The target is a HypC/HybG/HupF family hydrogenase formation chaperone from Gammaproteobacteria.

Target sequence: MCLAIPMEIQKVDGMVATCVAKGISRQVNLVLLEEGAFSTGDYVMVHVGYALQVISVEEAQATWELLDEMVNHDA

Starting nanobody, numbered sequentially along the chain: QVQLVESGGGLVQTGDSLRLSCAASGRTFGLTLMGWFRQAPGKERELVAAIPLGEGRIYYADFAKGRFTISRDNAKNMLYLRMSSLKPEDTAVYYCAAYRFVRLGGIPLVLDYWGQGTQVTVSS

This is the structural model for those sequences.
């Protein structure tokens, strides 16, 4: 039921990261990702405060374009 | 469509063991990850344990390590959580969750499925 959204990793501290999307920062738990599979600057799909998969910048942009269209057409 | 139904919750005493079950039905082929979350009154839902349905590592939250075991029976489409050395702070509604990761036209999507939850109450 919860929408997963793409966020950019700004800073990593162990298995927790500060991630940003649309100018909003959040603490995101990275424990479901493999160690070494992420770094600052990577994009992740975030669900219920957990990162579920690492995605490309192209995938993140495409996802945000879709989400932005859904908001604009939600009338 | 995937339906998840939890069972096995109940009232137990500190130190007891309990096994939760989650029956998955419907279009279960292609699920990529399953897990257990819990939510105590007034608290946020938190991950307890997760198991990949393909390659990957089993994850346990710090509070679950050494006490809880997640397992899966593919033939029966069942997910289990065996909880031992239960404490009052383990009191919560426990939810089974399943995930399907898909890509449609290069857009990554996470489809999530949840059970109704099963109550676990651990008395002193």

All structures and binding outcomes here come from computation, and none has been measured.

## Step 1

Should I expect Tyr99Val/Ile107Tyr/Leu109Ser to leave binding intact, or change it?

Prediction: Change it, much for the worse. In the starting design, binder Tyr99 hydrogen-bonds to target His47 and lies against Leu52, while binder Ile107 rests on the target helix at Ala62, Thr63 and Leu66. Binder Leu109 only grazes the target. The variant cannot be placed reliably, so the cause is unclear. The starting design remains the reference, the best design so far, on which the next step builds.

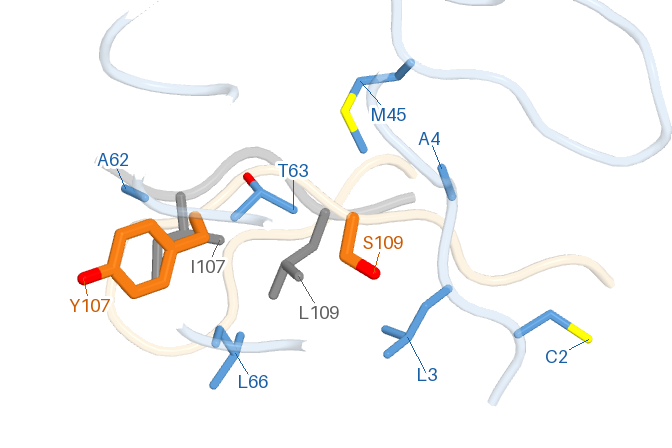
Ile107Tyr/Leu109Ser near target Met45, Ala62, Thr63 and Leu66, with old side chains gray, new ones orange and target residues blue. Dashes in these pictures mark polar contacts in a single prediction; some don't hold up in repeat predictions, and the text doesn't count them.

## Step 2

Which direction does affinity move with Phe101Leu/Asp112Arg?

Prediction: Sharply downward. In the reference, binder Phe101 covers target Leu52 and Gln53, and binder Asp112 sits against target Met1 and His47 while hydrogen-bonding to the Cys2 backbone. No dependable complex emerges for the variant. A long, positive arginine may fit poorly at the target's N-terminus, though losing the aromatic ring could also matter.

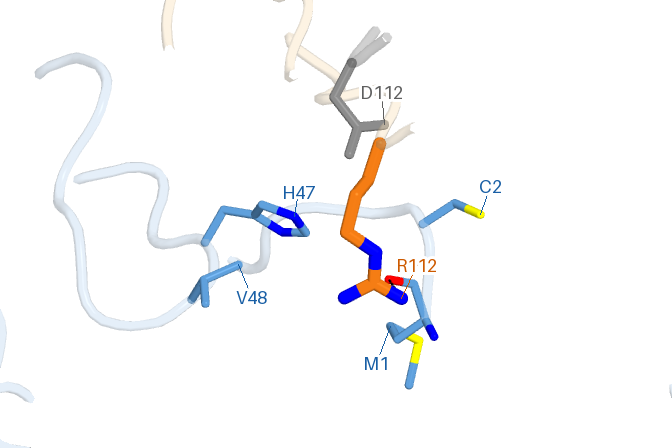
Asp112Arg beside target Met1, Cys2, His47 and Val48.

## Step 3

Does Tyr99Glu/Phe101Arg improve binding, or is it a liability?

Prediction: It's a serious liability. The binder's aromatic rings at these positions lie against target Leu52, and both give way to charged side chains. The new arrangement is uncertain, but surrounding a leucine with charges plausibly sacrifices hydrophobic packing.

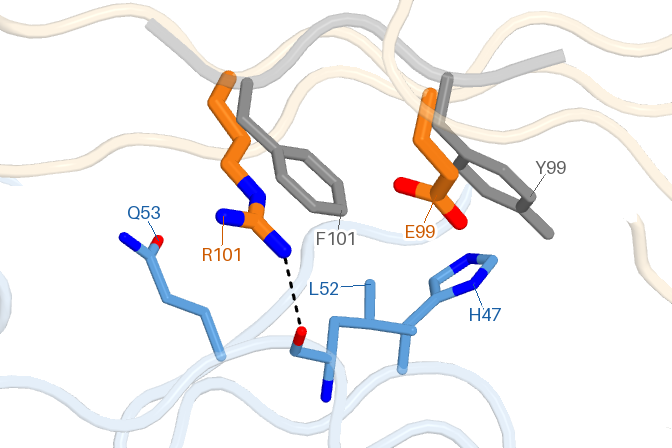
Tyr99Glu/Phe101Arg with target His47, Leu52 and Gln53.

## Step 4

What is the verdict on Tyr59Trp/Arg103Lys/Pro108His?

Prediction: Detrimental. In the reference, binder Tyr59 contacts target Val31 and Leu32, binder Arg103 forms a salt bridge with target Glu59, and binder Pro108 nestles among target Met45, Ile55 and Glu59. Lysine keeps the charge and the other substitutions add bulk, but without a trustworthy structure none can be singled out.

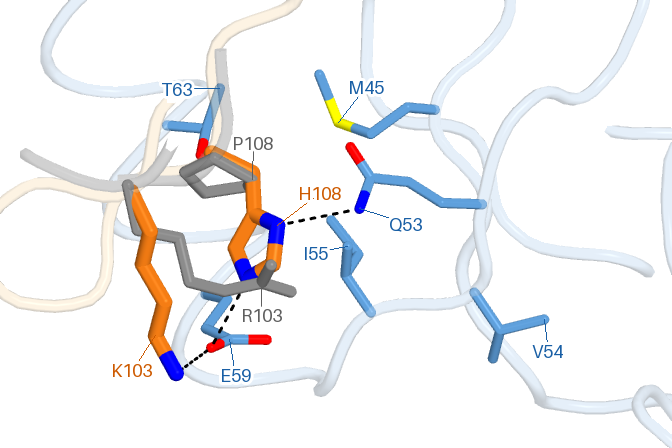
Arg103Lys/Pro108His near target Met45, Ile55, Glu59 and Thr63.

## Step 5

Does Pro52Arg/Tyr99Phe/Pro108Ala make this nanobody a weaker binder?

Prediction: No, a stronger one, and it becomes the reference. Binder Pro52 has no lasting contact, whereas arginine there hydrogen-bonds to the target backbone at Leu32 and Leu52. Binder Phe99 keeps the ring against target His47 and Leu52 without the hydroxyl's hydrogen bond.

Binder Ala108 retains proline's packing and adds a backbone hydrogen bond to target Thr63, probably because alanine has the amide hydrogen that proline lacks. Elsewhere, binder Asp112 loses its bond to target Cys2. The gain belongs to the substitutions as a set.

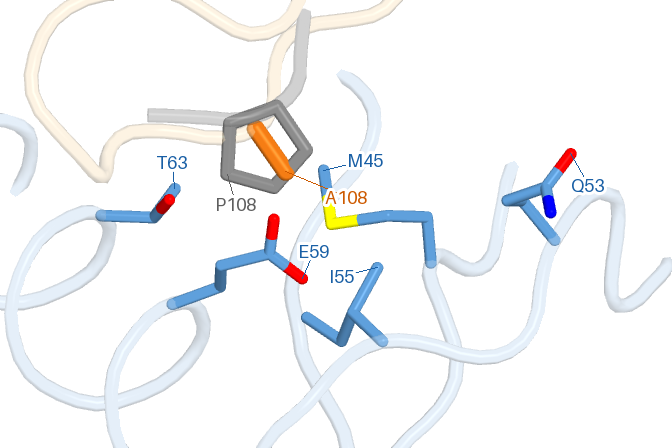
Pro108Ala among target Met45, Ile55, Glu59 and Thr63.

## Step 6

Would the Ile107Val/Asp112Ser variant bind less well than the reference?

Prediction: No, it would bind better, and both substitutions are carried forward. The shorter binder Val107 stays on target Ala62 and Thr63 but no longer reaches Leu66. Binder Ser112 keeps aspartate's contacts with target His47 and restores the hydrogen bond to the Cys2 backbone. A small, uncharged residue may suit that spot, though valine could share the credit.

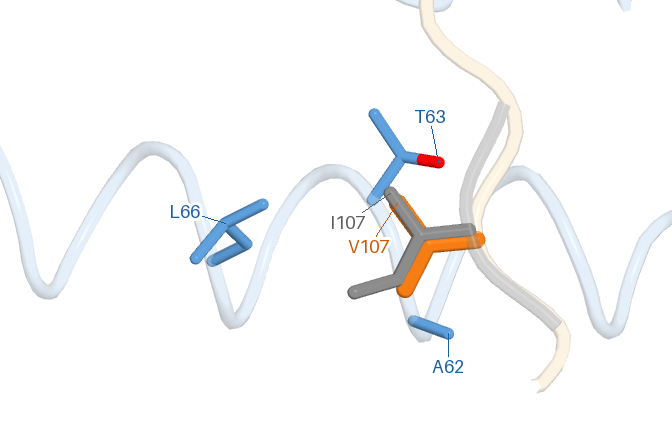
Ile107Val against target Ala62, Thr63 and Leu66.

## Step 7

Should I expect Leu33Asn/Arg57Leu/Val110Ile to preserve binding, or change it?

Prediction: Change it, greatly for the worse. Binder Leu57 cannot keep arginine's salt bridge to target Glu34, and binder Asn33 loses a faint contact with target Leu32 and Leu52. Binder Ile110 reaches target Leu52, but binder Arg52 and Phe101 lose their hold on that residue. The extra bulk may simply displace existing contacts.

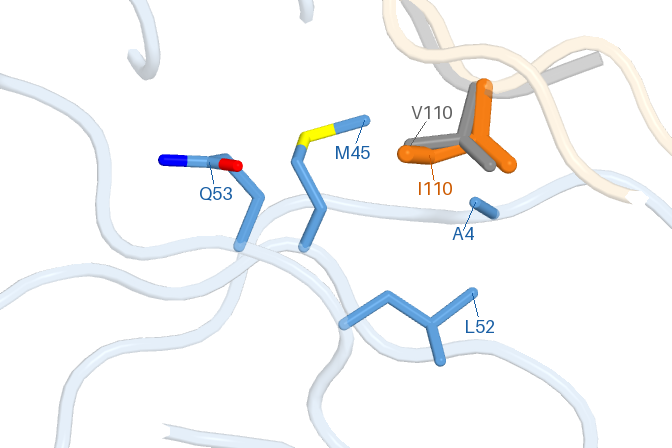
Val110Ile with target Ala4, Met45, Leu52 and Gln53.

## Step 8

Which way does affinity move with Tyr59Arg/Phe99Arg?

Prediction: Steeply downward. In the reference, binder Tyr59 lies on target Val31 and Leu32 and bonds to the latter's backbone, while binder Phe99 meets target His47 and Leu52. The variant finds no convincing placement. Charged arginines are probably poor replacements for rings on these largely nonpolar patches.

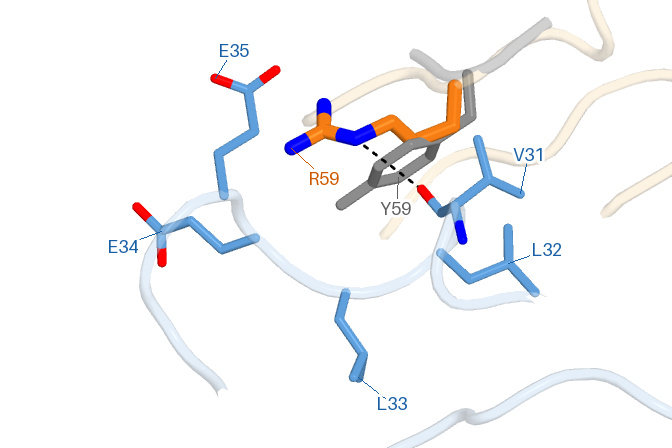
Tyr59Arg beside target Val31, Leu32, Leu33 and Glu34.

## Step 9

Does Arg57Thr/Leu109Val help binding, or is it a liability?

Prediction: It's a liability. Binder Thr57 gives up the salt bridge to target Glu34, and nearby binder Tyr59 loses its packing on target Val31 and its bond to Leu32. Binder position 109 only brushes the target with either side chain, so the losses around position 57 seem the likelier cause.

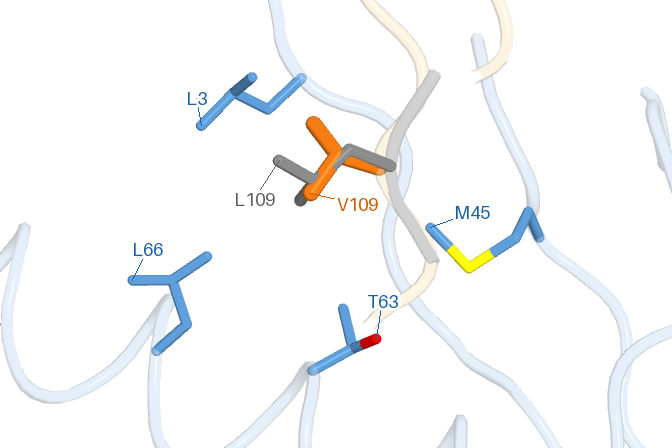
Leu109Val near target Leu3, Met45, Thr63 and Leu66.

## Step 10

What is the verdict on Arg52Met/Phe101Asp/Arg103Tyr?

Prediction: Highly detrimental. Binder Met52 cannot make arginine's hydrogen bonds to the target backbone, and binder Asp101 abandons target Leu52. Binder Tyr103 trades the salt bridge with target Glu59 and a bond to the Val54 backbone for a bond to Gln53. New contacts from binder Leu33 and Val110 apparently cannot offset such widespread losses.

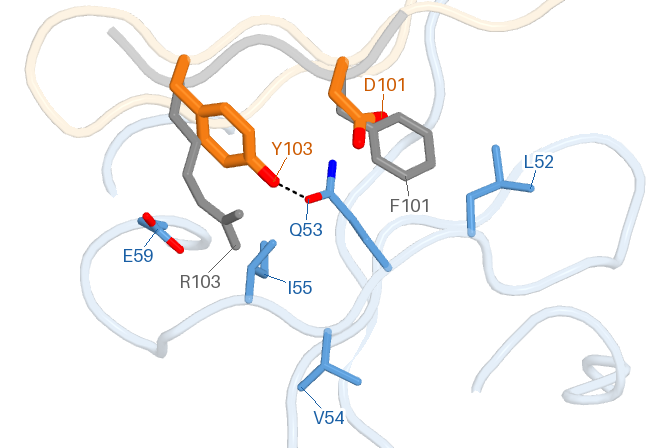
Phe101Asp/Arg103Tyr with target Leu52, Gln53, Val54 and Glu59.

## Step 11

Does Val107Thr/Val110Phe make the nanobody a weaker binder?

Prediction: Yes, weaker. Binder Thr107 touches target Ala62 and Thr63 as valine does, but is more polar. Binder Phe110 adds a backbone bond with target Ala4 and spreads onto Leu52 and Gln53, while binder Phe101 loses target Leu52 and binder Tyr59 loses target Val31. As in step 7, a larger residue at 110 may compete with Phe101.

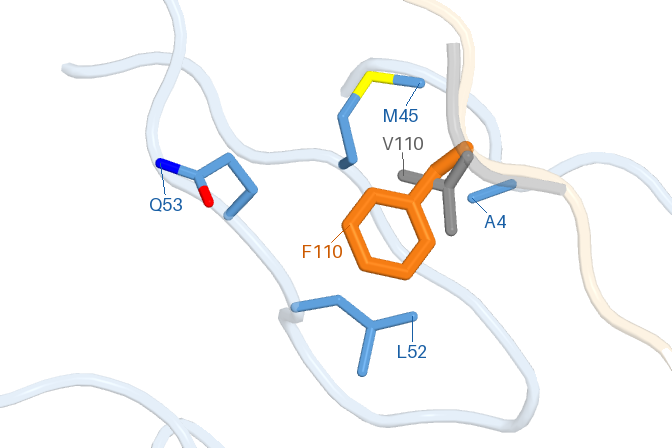
Val110Phe among target Ala4, Met45, Leu52 and Gln53.

## Step 12

Would the Ala50Val/Gly106His variant bind less well than the reference?

Prediction: Yes, less well. Glancing contacts become closer ones, with binder Val50 on target Leu32 and binder His106 on target Glu58. However, binder Arg52, Tyr59 and Arg103 each lose hydrogen bonding to the target backbone, suggesting that the added bulk nudges the loops out of position.

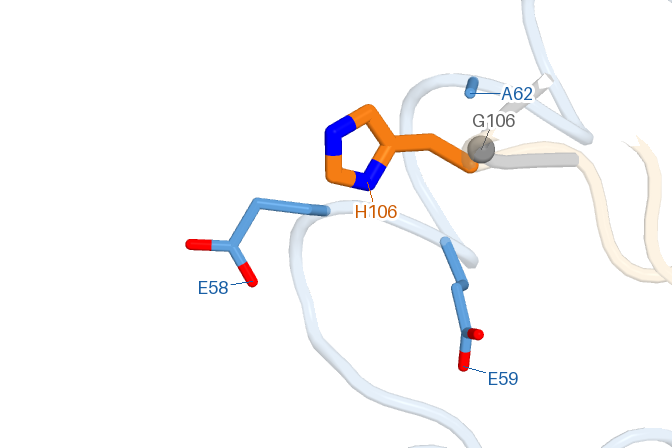
Gly106His beside target Glu58, Glu59 and Ala62.

## Step 13

Should I expect Arg103Asn/Ala108Gln to leave binding intact, or change it?

Prediction: Leave it about intact, so the reference stays. Binder Asn103 replaces the salt bridge to target Glu59 with a hydrogen bond and lets go of the Val54 backbone. Binder Gln108 keeps the backbone bond to target Thr63, adding a bond to Glu59 and contact with Met45. These gains may balance the loss of arginine.

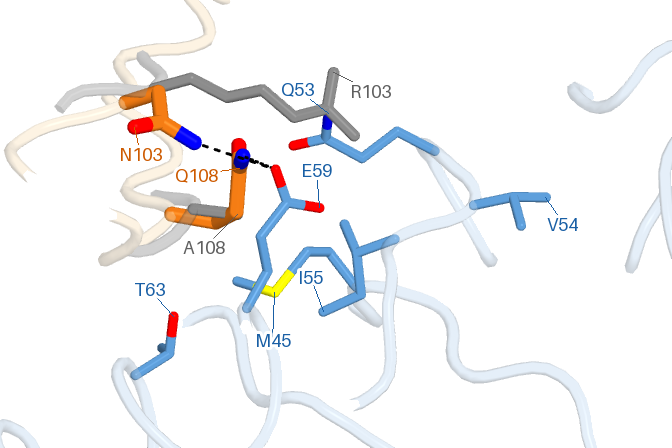
Arg103Asn/Ala108Gln near target Met45, Val54, Glu59 and Thr63.

## Step 14

Which direction does affinity take with Arg52Thr/Arg57His?

Prediction: Downward. Binder Thr52 no longer bonds to the target backbone at Leu32 and Leu52, and binder His57 merely skims target Glu34, where arginine forms a salt bridge. Both replacements seem too short to reach these partners, and histidine is also mostly uncharged at neutral pH.

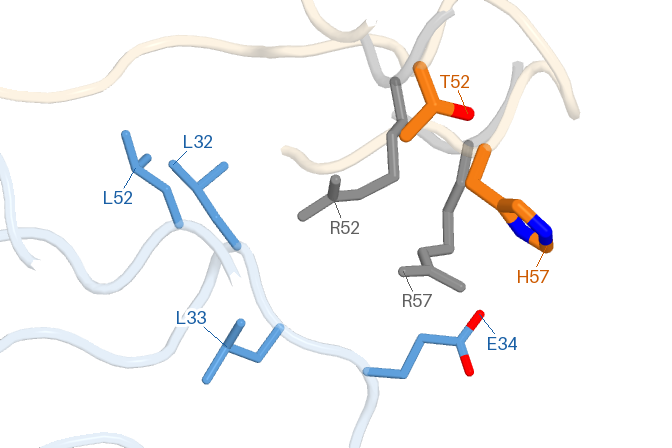
Arg52Thr/Arg57His with target Leu32, Glu34 and Leu52.

## Step 15

Does Arg57Thr/Arg103Val improve binding, or is it a liability?

Prediction: It's a liability. The binder loses its salt bridges to target Glu34 and Glu59, along with the bond to the Val54 backbone. Binder Val103 still touches target Glu59 but offers the carboxylate no polar partner. Unlike in step 13, no new hydrogen bond appears that might compensate.

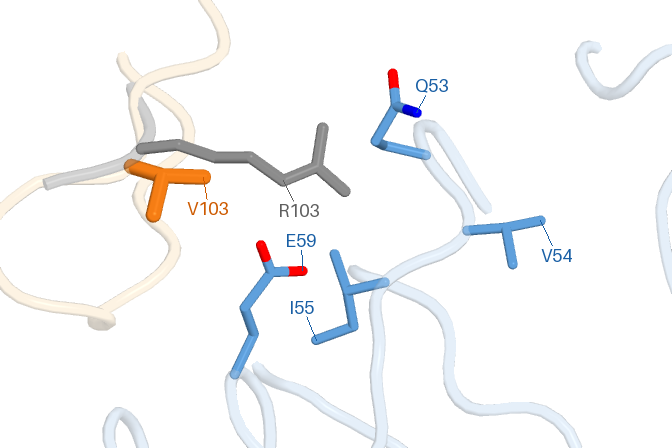
Arg103Val beside target Gln53, Val54, Ile55 and Glu59.

## Step 16

What is the verdict on Arg52Tyr/Ser112Ala?

Prediction: Strongly beneficial, and this is the new reference. Binder Tyr52 keeps the hydrogen bond to the target backbone at Leu32, though not at Leu52. Binder Ala112 gives up serine's side-chain bonds, packs against target Cys2 and His47, and pairs backbone to backbone with Cys2.

Alongside it, binder Val110 pairs with the backbone of target Ala4, and binder Leu111 settles on target Met1 and Leu3. This suggests that the loop now lies along the target's N-terminus like a neighboring strand, although neither substitution is tested alone.

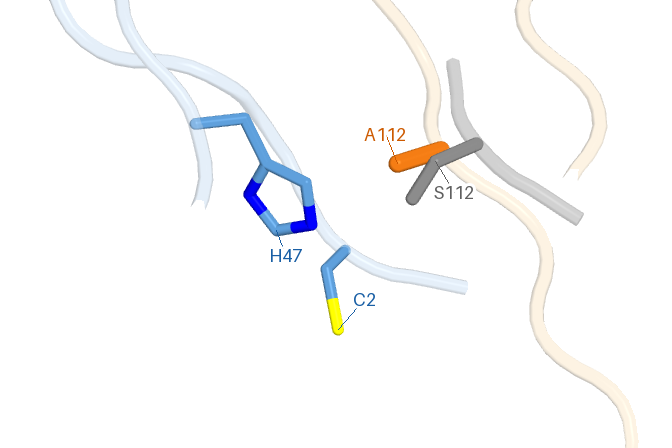
Ser112Ala with target Cys2 and His47.

## Step 17

Does Arg103His/Ala112Ser weaken the binder?

Prediction: Yes, by a wide margin. Binder His103 hydrogen-bonds to target Gln53 and Glu59 but lacks the salt bridge and the bond to Val54. Binder Ser112 keeps the backbone pairing with target Cys2 and regains its side-chain bonds, yet no longer packs against Cys2. Those bonds may not repay the cost of taking a hydroxyl out of water.

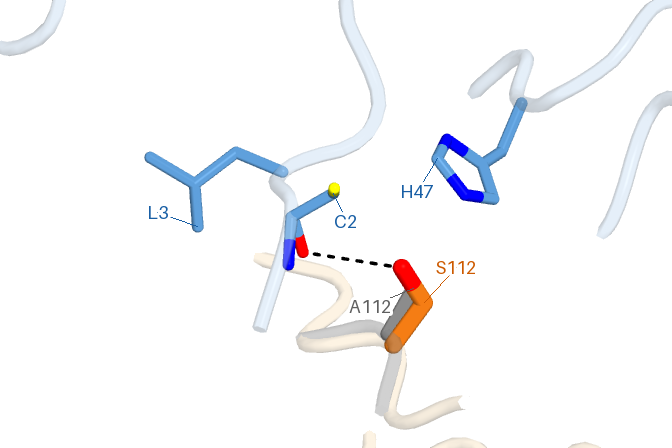
Ala112Ser near target Cys2, Leu3 and His47.

## Step 18

Would the Tyr52Arg/Phe99Tyr/Arg103His variant bind less well than the reference?

Prediction: Yes, less well. Binder Arg52 regains its bond to the backbone of target Leu52, and binder Tyr99 its bond to target His47, while binder His103 again forfeits the salt bridge to target Glu59. The drop is smaller than in step 17, which shares His103, hinting that keeping Ala112 matters.

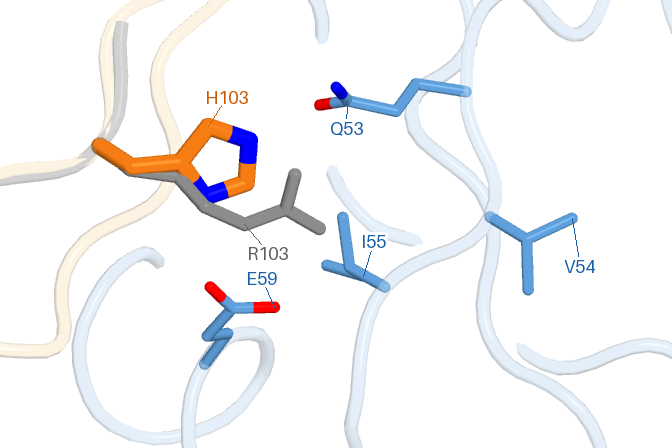
Arg103His with target Gln53, Val54, Ile55 and Glu59.

## Step 19

Should I expect Phe99Lys/Phe101Tyr to leave binding as it is, or change it?

Prediction: Change it, for the worse. Binder Lys99 still lies against target Leu52 and adds hydrogen bonds to its backbone and to Gln53, but binder Tyr101 retains only target Gln53. Binder Tyr59, Arg103 and Ala112 also lose contacts. The new polar bonds seem a poor exchange for aromatic cover over target Leu52.

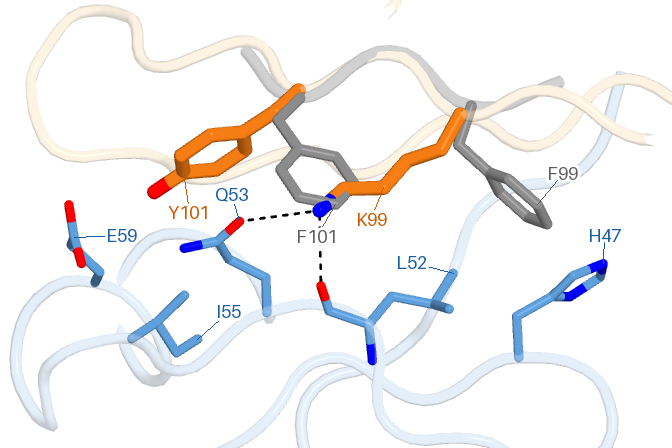
Phe99Lys/Phe101Tyr near target His47, Leu52 and Gln53.

## What does this target want from a binder?

The best design is that of step 16, which carries Pro52Tyr/Tyr99Phe/Ile107Val/Pro108Ala/Asp112Ala and is predicted to bind far better than the start.

Final sequence: QVQLVESGGGLVQTGDSLRLSCAASGRTFGLTLMGWFRQAPGKERELVAAIYLGEGRIYYADFAKGRFTISRDNAKNMLYLRMSSLKPEDTAVYYCAAFRFVRLGGVALVLAYWGQGTQVTVSS

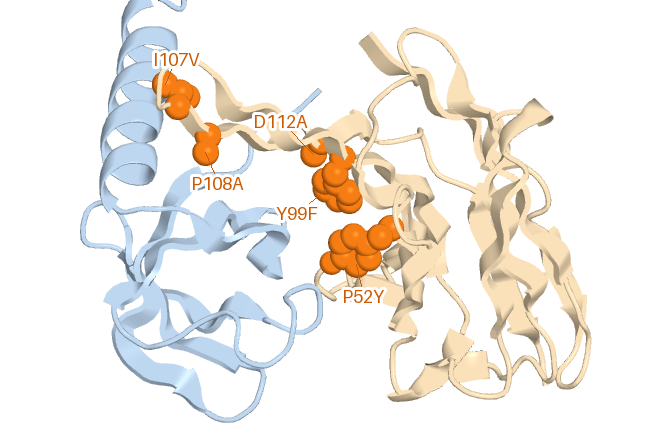
The whole final complex, with the target pale blue, the binder pale orange and side chains that differ from the start as orange spheres.

The predictions favor an interface carried mainly by the binder's CDR3 loop. Phenylalanines at 99 and 101 cover target Leu52, while binder Val110, Leu111 and Ala112 follow the target's N-terminus through backbone pairing and nonpolar contact. Against the target helix, they favor valine at 107, a residue such as alanine at 108 whose backbone can bond to target Thr63, and arginine at 103 for target Glu59. Asparagine at 103 appears tolerable when paired with glutamine at 108.

In CDR2, the favored design places tyrosines at 52 and 59 beside target Leu32. It also keeps Arg57, since every variant replacing it fares worse, although its salt bridge to target Glu34 is not among the final contacts. The binder's framework residues Phe37, Leu47 and Trp114 complete the interface around target His47, Val48 and Tyr50, and are untested.

The predictions argue against charges at binder positions 99 and 101, extra bulk at 50, 106 and 110, and a large or charged residue at 112. Because every step combines substitutions, these preferences are inferences. Across them, the predictions favor keeping nonpolar packing and backbone pairing over adding side-chain hydrogen bonds at their expense.